# Designing a minibinder against barrier to autointegration factor

An arginine stood out in the binding site on barrier to autointegration factor from Popillia japonica, offering both a charged tip and a long hydrocarbon stem between an acidic patch and a pair of leucines. A helical minibinder of 73 residues was modelled against this surface.

Target sequence: MKKHSNFVSEPMRNKPVGEVPGIGKTSAGRLDSRGYGESRDVLGKYLAVKGDEQRFRDFVMSNAGANSKSTGDCYKAMKEWTNNFL

Starting binder: MKKKREIRRAKLSEKERKLTALLDKLDEIFEEYEEEKKKKIKKSKLSKKELLKVMQTDEFKKVKKEIKKLKNQ

Predicted complex (target, then binder):
């Protein structure tokens, strides 16, 4: 998808969390209210759990209210971004 | 803007705050090089080649190493 490839190919900068693949407006609002207002904050969580797939997916489902597909999209974006830049 | 971000991030764990602060520094490094490019070409993003070059600098590698260390705690 164009959203995914654009996201993982460039610095996150100040992108709001809704620009993360798999994160729609409702999920973005939930994440923002919990302190994850920018894409960078979600990446920080991904790194904090050492990139563990299950722990990160559980976080997204619990805190964003995302379904399994959207959660998977978010995980893949964080994993690929990390592979590209870290 | 910074005050809003700080208030929001206060909800995060200490490990998350430290990691996100290091990610801020990576973005600042990218911004620094974009500003230098901008002096010659108005409103230009760094190309993939330019991003890779920035990622090879000692400045970038130092922050990346700090992220890796903190991540593995």
């Amino acid at each position: 998808m164009k959203k995914h490839s654009n996201f993982v190919s460039e610095p996150m900068r100040n992108k709001p969390v809704g620009e993360v693949p798999g994160i729609g407006k409702t999920s973005a609002g939930r994440l923002d209210s919990r302190g994850y207002g920018e894409s960078r904050d979600v990446l920080g969580k991904y790194l904090a759990v050492k990139g563990d797939e299950q722990r990160f997916r559980d976080f997204v489902m619990s805190n964003a209210g995302a379904n399994s597909k959207s959660t998977g999209d978010c995980y893949k974006a964080m994993k690929e971004w990390t592979n590209n830049f870290l | 803007m910074k005050k809003k971000r700080e208030i929001r991030r206060a909800k995060l764990s200490e490990k998350e705050r430290k990691l996100t602060a290091l990610l801020d520094k990576l973005d600042e490094i990218f911004e620094e090089y974009e500003e230098e490019k901008k002096k010659k070409i108005k409103k230009s993003k760094l190309s993939k080649k330019e991003l890779l070059k920035v990622m090879q600098t000692d400045e970038f590698k130092k922050v990346k190493k700090e992220i890796k260390k903190l991540k593995n705690q």

In the starting complex, that arginine, target R40, formed salt bridges with D24 and D27 in the binder's second helix, which also lay against target L43, L47 and A48. The binder's first helix presented arginines to target D32, E38 and D41, while its third and fourth helices reached target F85 and L86.

All structures and effects described here came from computation rather than experiment. Every replacement was made in the binder, and each mutant was compared with the baseline, the best design up to that point.

## 1. Q73R

Q73R was predicted to be tolerated, leaving the design about level with the baseline. At the binder's last position, glutamine and arginine alike only grazed target K50, so the added charge apparently had little to act on. The replacement was not kept.

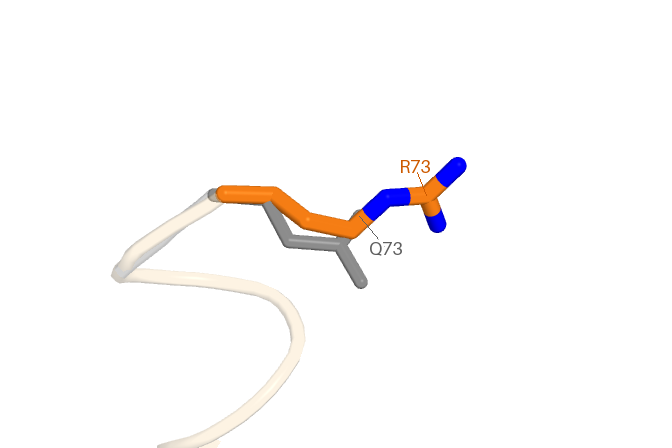
Q73R is shown with the old side chain gray and the new one orange; target residues, blue in the close-ups, are too distant to be drawn here. Here and below, any dashes link polar atoms that lie close in one sampled model; the text follows the consensus of the predictions, so the two can differ.

## 2. L23I

L23I gave a poorer predicted binder. From helix 2, leucine rested against target R40, L43 and L47, whereas isoleucine reached only the leucines. These side chains are isomers, but isoleucine branches closer to the backbone, which suggested that shape mattered here as well as hydrophobicity. Leucine stayed.

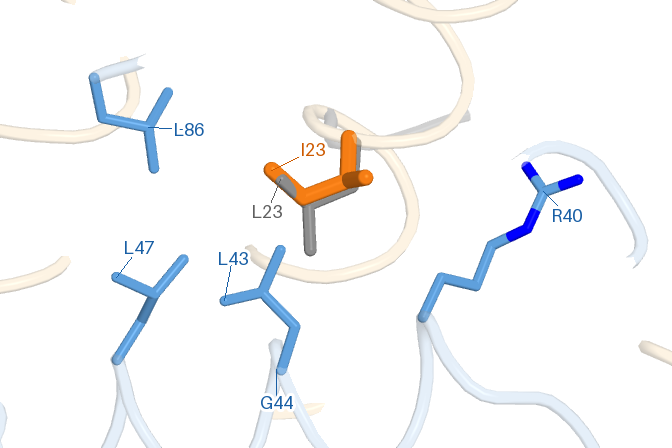
L23I is shown among target R40, L43, G44, L47 and L86.

## 3. L19R

L19R was predicted to be damaging and was dropped. Like the original leucine in helix 2, arginine lay against target L47 and A48, and it added a hydrogen bond to the L47 backbone. However, binder K15 lost its hold on target A48, and binder K71 left target L47. A new backbone hydrogen bond from binder Q73 to target K50 apparently did not offset the disturbance of this nonpolar patch.

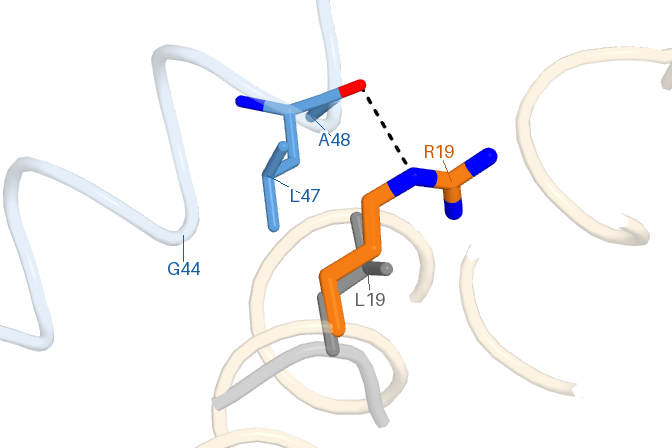
L19R is shown beside target G44, L47 and A48.

## 4. R5P

The R5P mutant was neither a better nor a poorer predicted binder. Arginine in helix 1 had made a hydrogen bond to target N14 and a salt bridge to target E38, while proline made no lasting contact. The arginine had also sat near target R40, so repulsion may have cancelled part of its benefit. The baseline was unchanged.

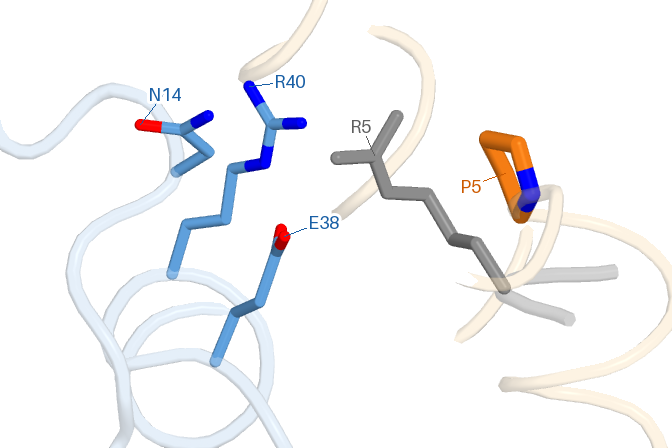
R5P is shown with target N14, E38 and R40.

## 5. E31D and F60Y

Together, E31D and F60Y were predicted to be tolerated. The shorter acid in helix 2 preserved the salt bridge to target R13 but no longer lay along its side chain. In helix 4, phenylalanine had only brushed target F85, whereas tyrosine formed a hydrogen bond to its backbone. These changes may have balanced, or each may have mattered little. Neither was kept.

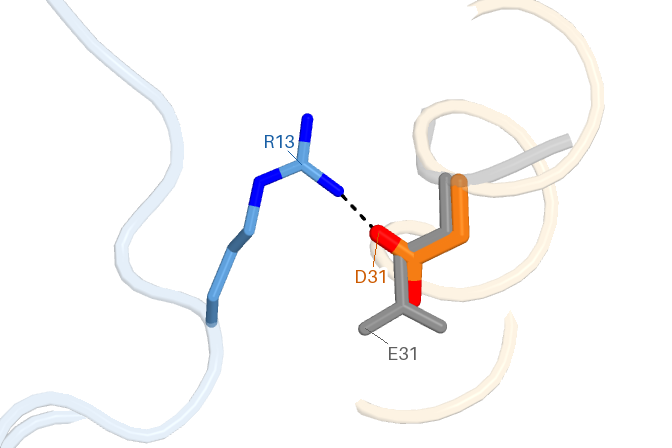
E31D is shown next to target R13.

## 6. R5D and K71Y

Combining R5D with K71Y left predicted binding about the same. Aspartate gave up the arginine's interactions and placed a negative charge near target E38. In helix 4, tyrosine maintained the lysine's contacts with target L47 and K50 and added a hydrogen bond to the K50 backbone, while binder K68 gained one to the backbone of target L86. Gains at one end may have masked losses at the other. The baseline stood.

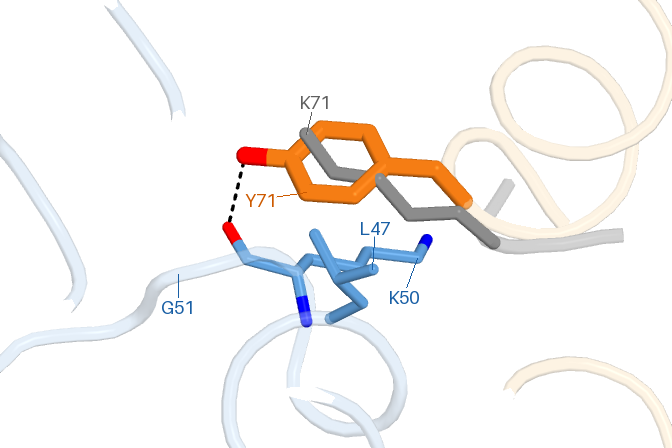
K71Y is shown with target L47, K50 and G51.

## 7. E16Q and M55L

The mutant carrying E16Q and M55L was a poorer predicted binder and was discarded. Binder E16, in helix 2, had formed a hydrogen bond with target Y36 and a salt bridge with target K45, and binder M55, in helix 3, had touched target F85. Glutamine cannot form that salt bridge, but the mutant could not be placed reliably on the target, so the cause remained uncertain.

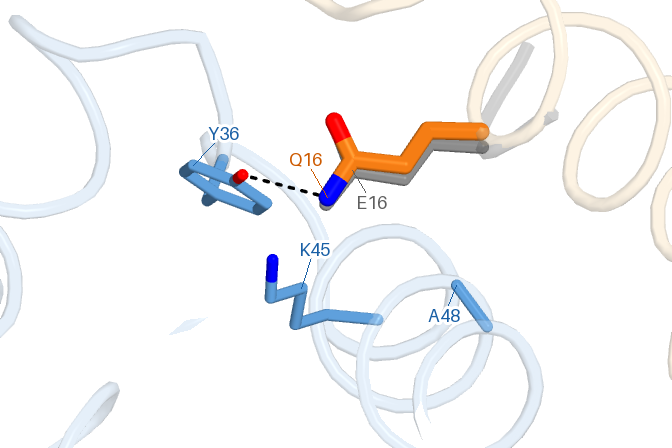
E16Q is shown with target Y36, K45 and A48.

## 8. F30M and K64F

F30M with K64F was predicted to be severely damaging. The ring of binder F30, in helix 2, had nestled against target P11 and F85. Binder K64, in helix 4, had lain against target L86 and hydrogen-bonded to its backbone. No dependable model of the mutant complex emerged, so loss of the ring and loss of the hydrogen bond donor were only possible explanations. Both original residues stayed.

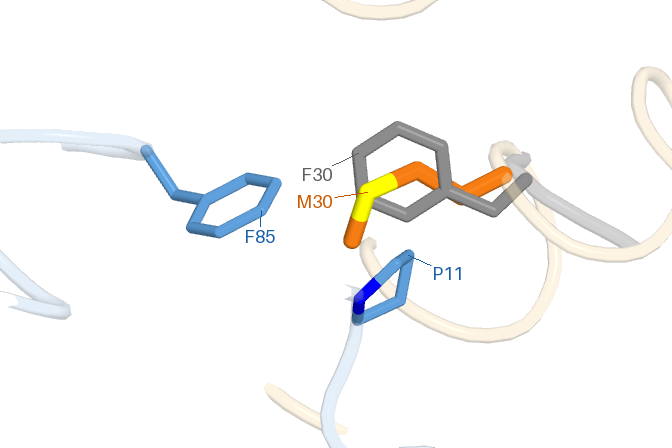
F30M is shown beside target P11 and F85.

## 9. K71L

K71L was predicted to be tolerated. Leucine still touched target L47 and now met target K50 through a backbone hydrogen bond, although binder K15 lost its contacts with target A48. As with the earlier tyrosine, a positive charge seemed unnecessary at this end of helix 4. The replacement was not carried forward.

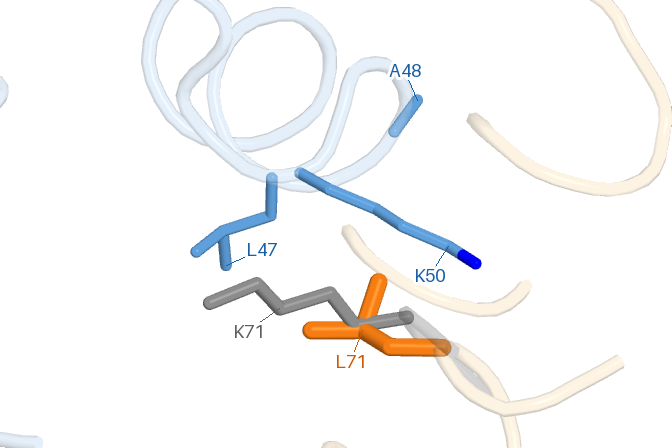
K71L is shown with target L47, A48 and K50.

## 10. L12F and K45R

L12F and K45R produced a far better predicted binder. In the loop after helix 1, phenylalanine covered target G35 and Y36, as leucine had, and extended to target D41. A flat ring can suit the exposed backbone around a glycine. In the next binder loop, arginine preserved the lysine's salt bridge to target E10, though it approached the like charge of target R13.

Elsewhere, binder E16 settled against target A48 and binder D27 against target R40. Meanwhile, binder R8, R9 and K11 lost polar links to target D32, E38 and S33, respectively. A closer overall fit may have explained the gain, but neither replacement was tested alone. Both entered the new baseline.

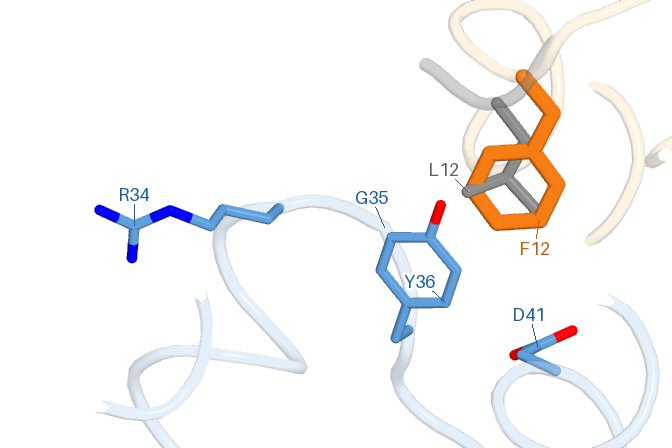
L12F is shown with target R34, G35, Y36 and D41.

## 11. R9L and K68P

The pair R9L and K68P was predicted to be highly damaging and was rejected. Leucine in helix 1 lost the arginine's salt bridge to target D41, although binder R5 acquired one. Binder K68 had scarcely reached target L86, so little direct contact was at stake there. Proline, however, lacks a backbone amide hydrogen and may have disrupted helix 4. The two effects could not be separated.

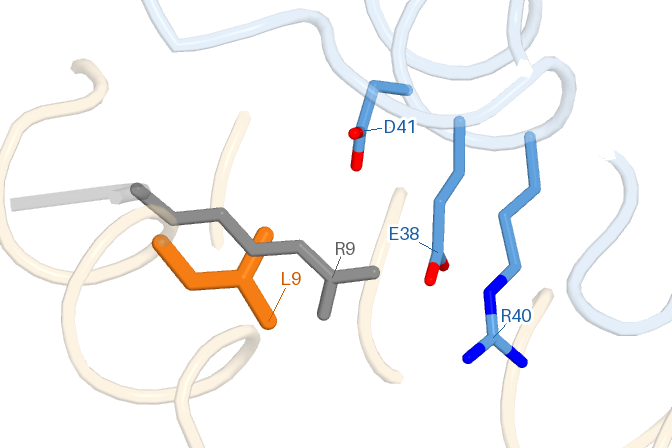
R9L is shown with target E38, R40 and D41.

## 12. R5S

R5S made a poorer predicted binder, so arginine was retained. Serine held no stable contact, giving up the hydrogen bond to target N14 and the salt bridge to target E38. Yet proline had lost the same interactions without penalty, so these contacts alone did not explain the result. Binder R5 may have mattered more in this baseline, where helix 1 had already lost other salt bridges.

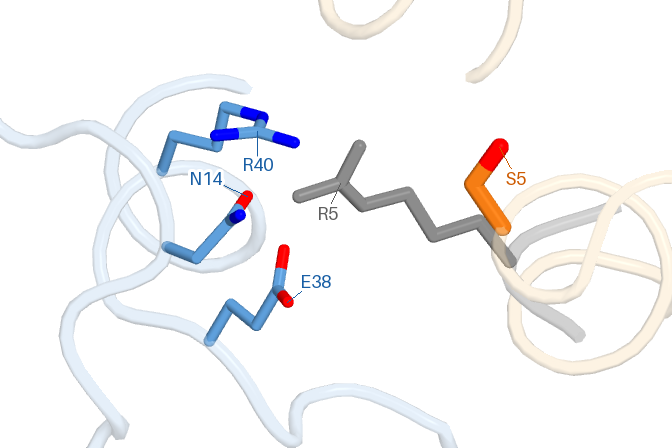
R5S is shown with target N14, E38 and R40.

## 13. R5A and R8Y

With R5A and R8Y, the design became a much poorer predicted binder. Alanine lost the links to target N14 and E38. Binder R8 had bonded to the backbone of target G35 and paired with target E38 and D41, whereas tyrosine merely skimmed target R34. Binder R9 and F12 also parted from target D41. Helix 1 appeared to have released the acidic patch, and neither replacement was kept.

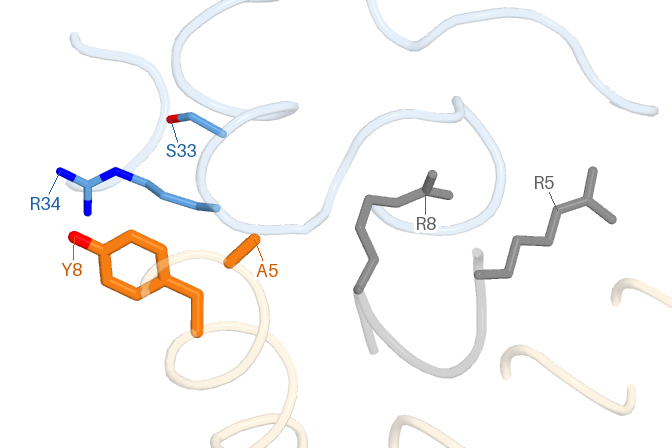
R8Y and R5A are shown near target S33 and R34, with the old binder laid onto the new pose.

## 14. D27V

D27V was predicted to be strongly advantageous. Aspartate in helix 2 had formed a salt bridge with target R40 and a hydrogen bond to the backbone of target R13. Valine could make neither, but fitted against both arginines, and binder E31 gained a hydrogen bond to target N14.

Burying a carboxylate means stripping away its water, a cost that a salt bridge does not always repay. The hydrocarbon stems of the arginines probably made this spot better suited to a small nonpolar residue. D27V joined L12F and K45R in the baseline.

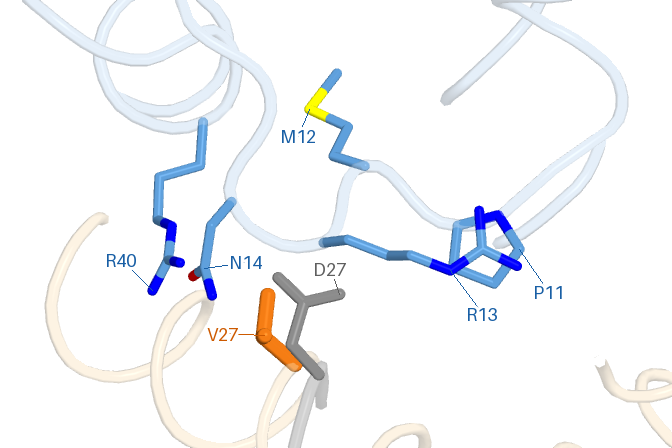
D27V is shown among target P11, M12, R13, N14 and R40.

## 15. E34P

E34P was predicted to be damaging. Glutamate in helix 2 had paired with target R13, whereas proline made no persistent contact, and binder R45 also lost touch with that arginine. Either the missing salt bridge or distortion of the helix could have been responsible. Glutamate stayed.

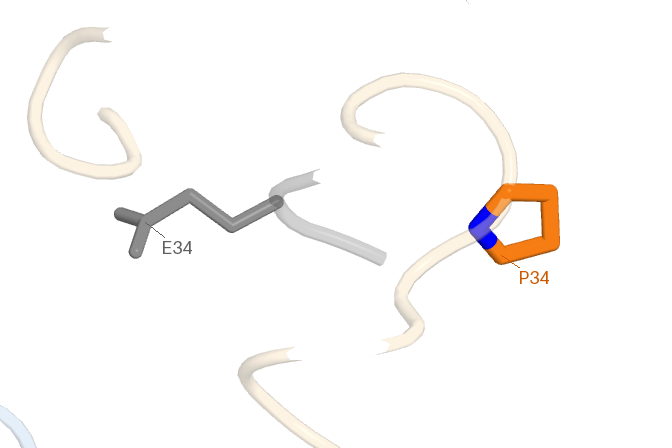
E34P is shown with the old binder laid onto the new pose and no target residue near enough to draw.

## 16. R8K and V27S

R8K together with V27S yielded a poorer predicted binder. At binder position 8, contact with target G35 was exchanged for a salt bridge to target D32. Serine still met target R40 but lost valine's contact with target R13, and the hydrogen bond from binder E31 to target N14 disappeared. This fitted a preference for a nonpolar residue at position 27, although the lysine may have contributed. The baseline was retained.

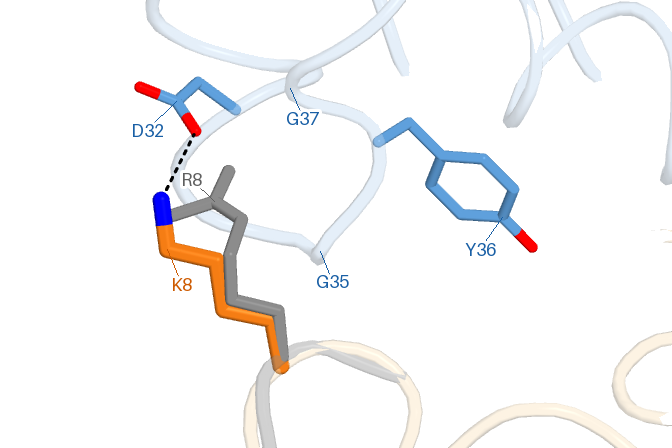
R8K is shown with target D32, G35, Y36 and G37.

## 17. F12E and E16Q

F12E with E16Q was predicted to be very damaging. Glutamate at position 12 abandoned target G35 and Y36 for a salt bridge with target R55. Glutamine at position 16 bonded to the backbone of target D41, but lost the hydrogen bond to target Y36 and the salt bridge to target K45. Binder R5 also lost its partners. The new polar contacts apparently could not replace the fit around target Y36, and the mutant was discarded.

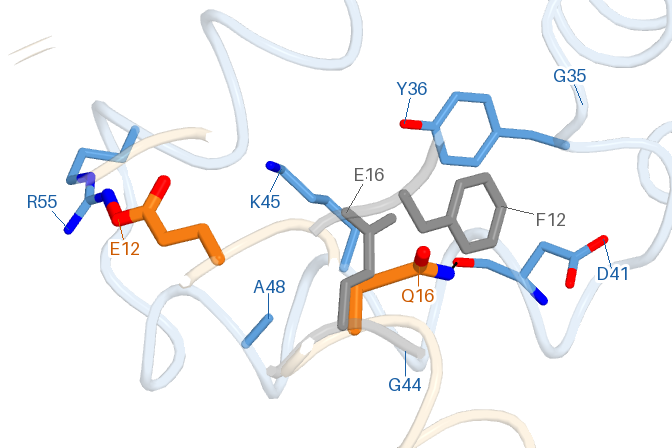
E16Q and F12E are shown with target G35, Y36, D41, K45, A48 and R55.

## 18. K64D

K64D gave a far poorer predicted binder and was not kept. Lysine had run alongside target L86 and donated a hydrogen bond to its backbone, whereas the short aspartate hardly reached it. Because L86 ended the modelled target chain, its terminal carboxylate may also have favored a positive neighbor and repelled an acid.

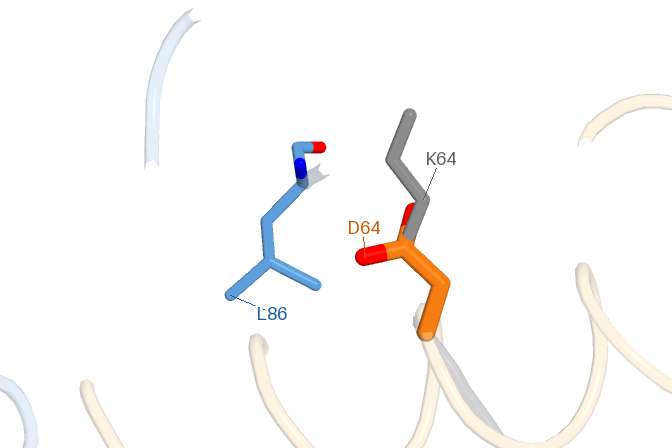
K64D is shown beside target L86.

## What the target favored

The best design was mutant 14, which carried L12F, D27V and K45R. It was a far better predicted binder than the starting design, and its interface was modelled with confidence.

Final binder: MKKKREIRRAKFSEKERKLTALLDKLVEIFEEYEEEKKKKIKKSRLSKKELLKVMQTDEFKKVKKEIKKLKNQ

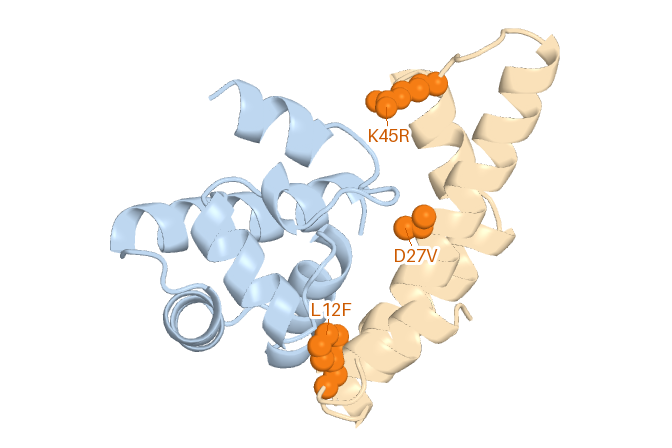
The final complex is shown with the target pale blue, the binder pale orange and the side chains that differ from the start as orange spheres.

The predictions favored a nonpolar face along binder helix 2: leucines at 19 and 23 against the target's L43, L47 and A48 patch, and valine at 27 against target R13 and R40. Binder F30 continued this face onto target P11 and F85, and glutamates at 16 and 34 flanked it, pairing with target K45 and R13. The evidence for positions 16 and 30 came only from double mutants.

Around this core, the predictions favored lysine at binder position 64 for target L86, and arginines at 5, 8 and 9 near the target's acidic patch. Phenylalanine at 12, over target G35 and Y36, and arginine at 45, beside target E10, were favored as a pair. Binder positions 71 and 73 accepted the replacements tried.

The predictions argued against an acid at binder position 27 or 64, arginine at 19, isoleucine at 23 and proline at 34. Less certainly, because other replacements accompanied them, they also disfavored an acid at 12, serine at 27 and proline within helix 4.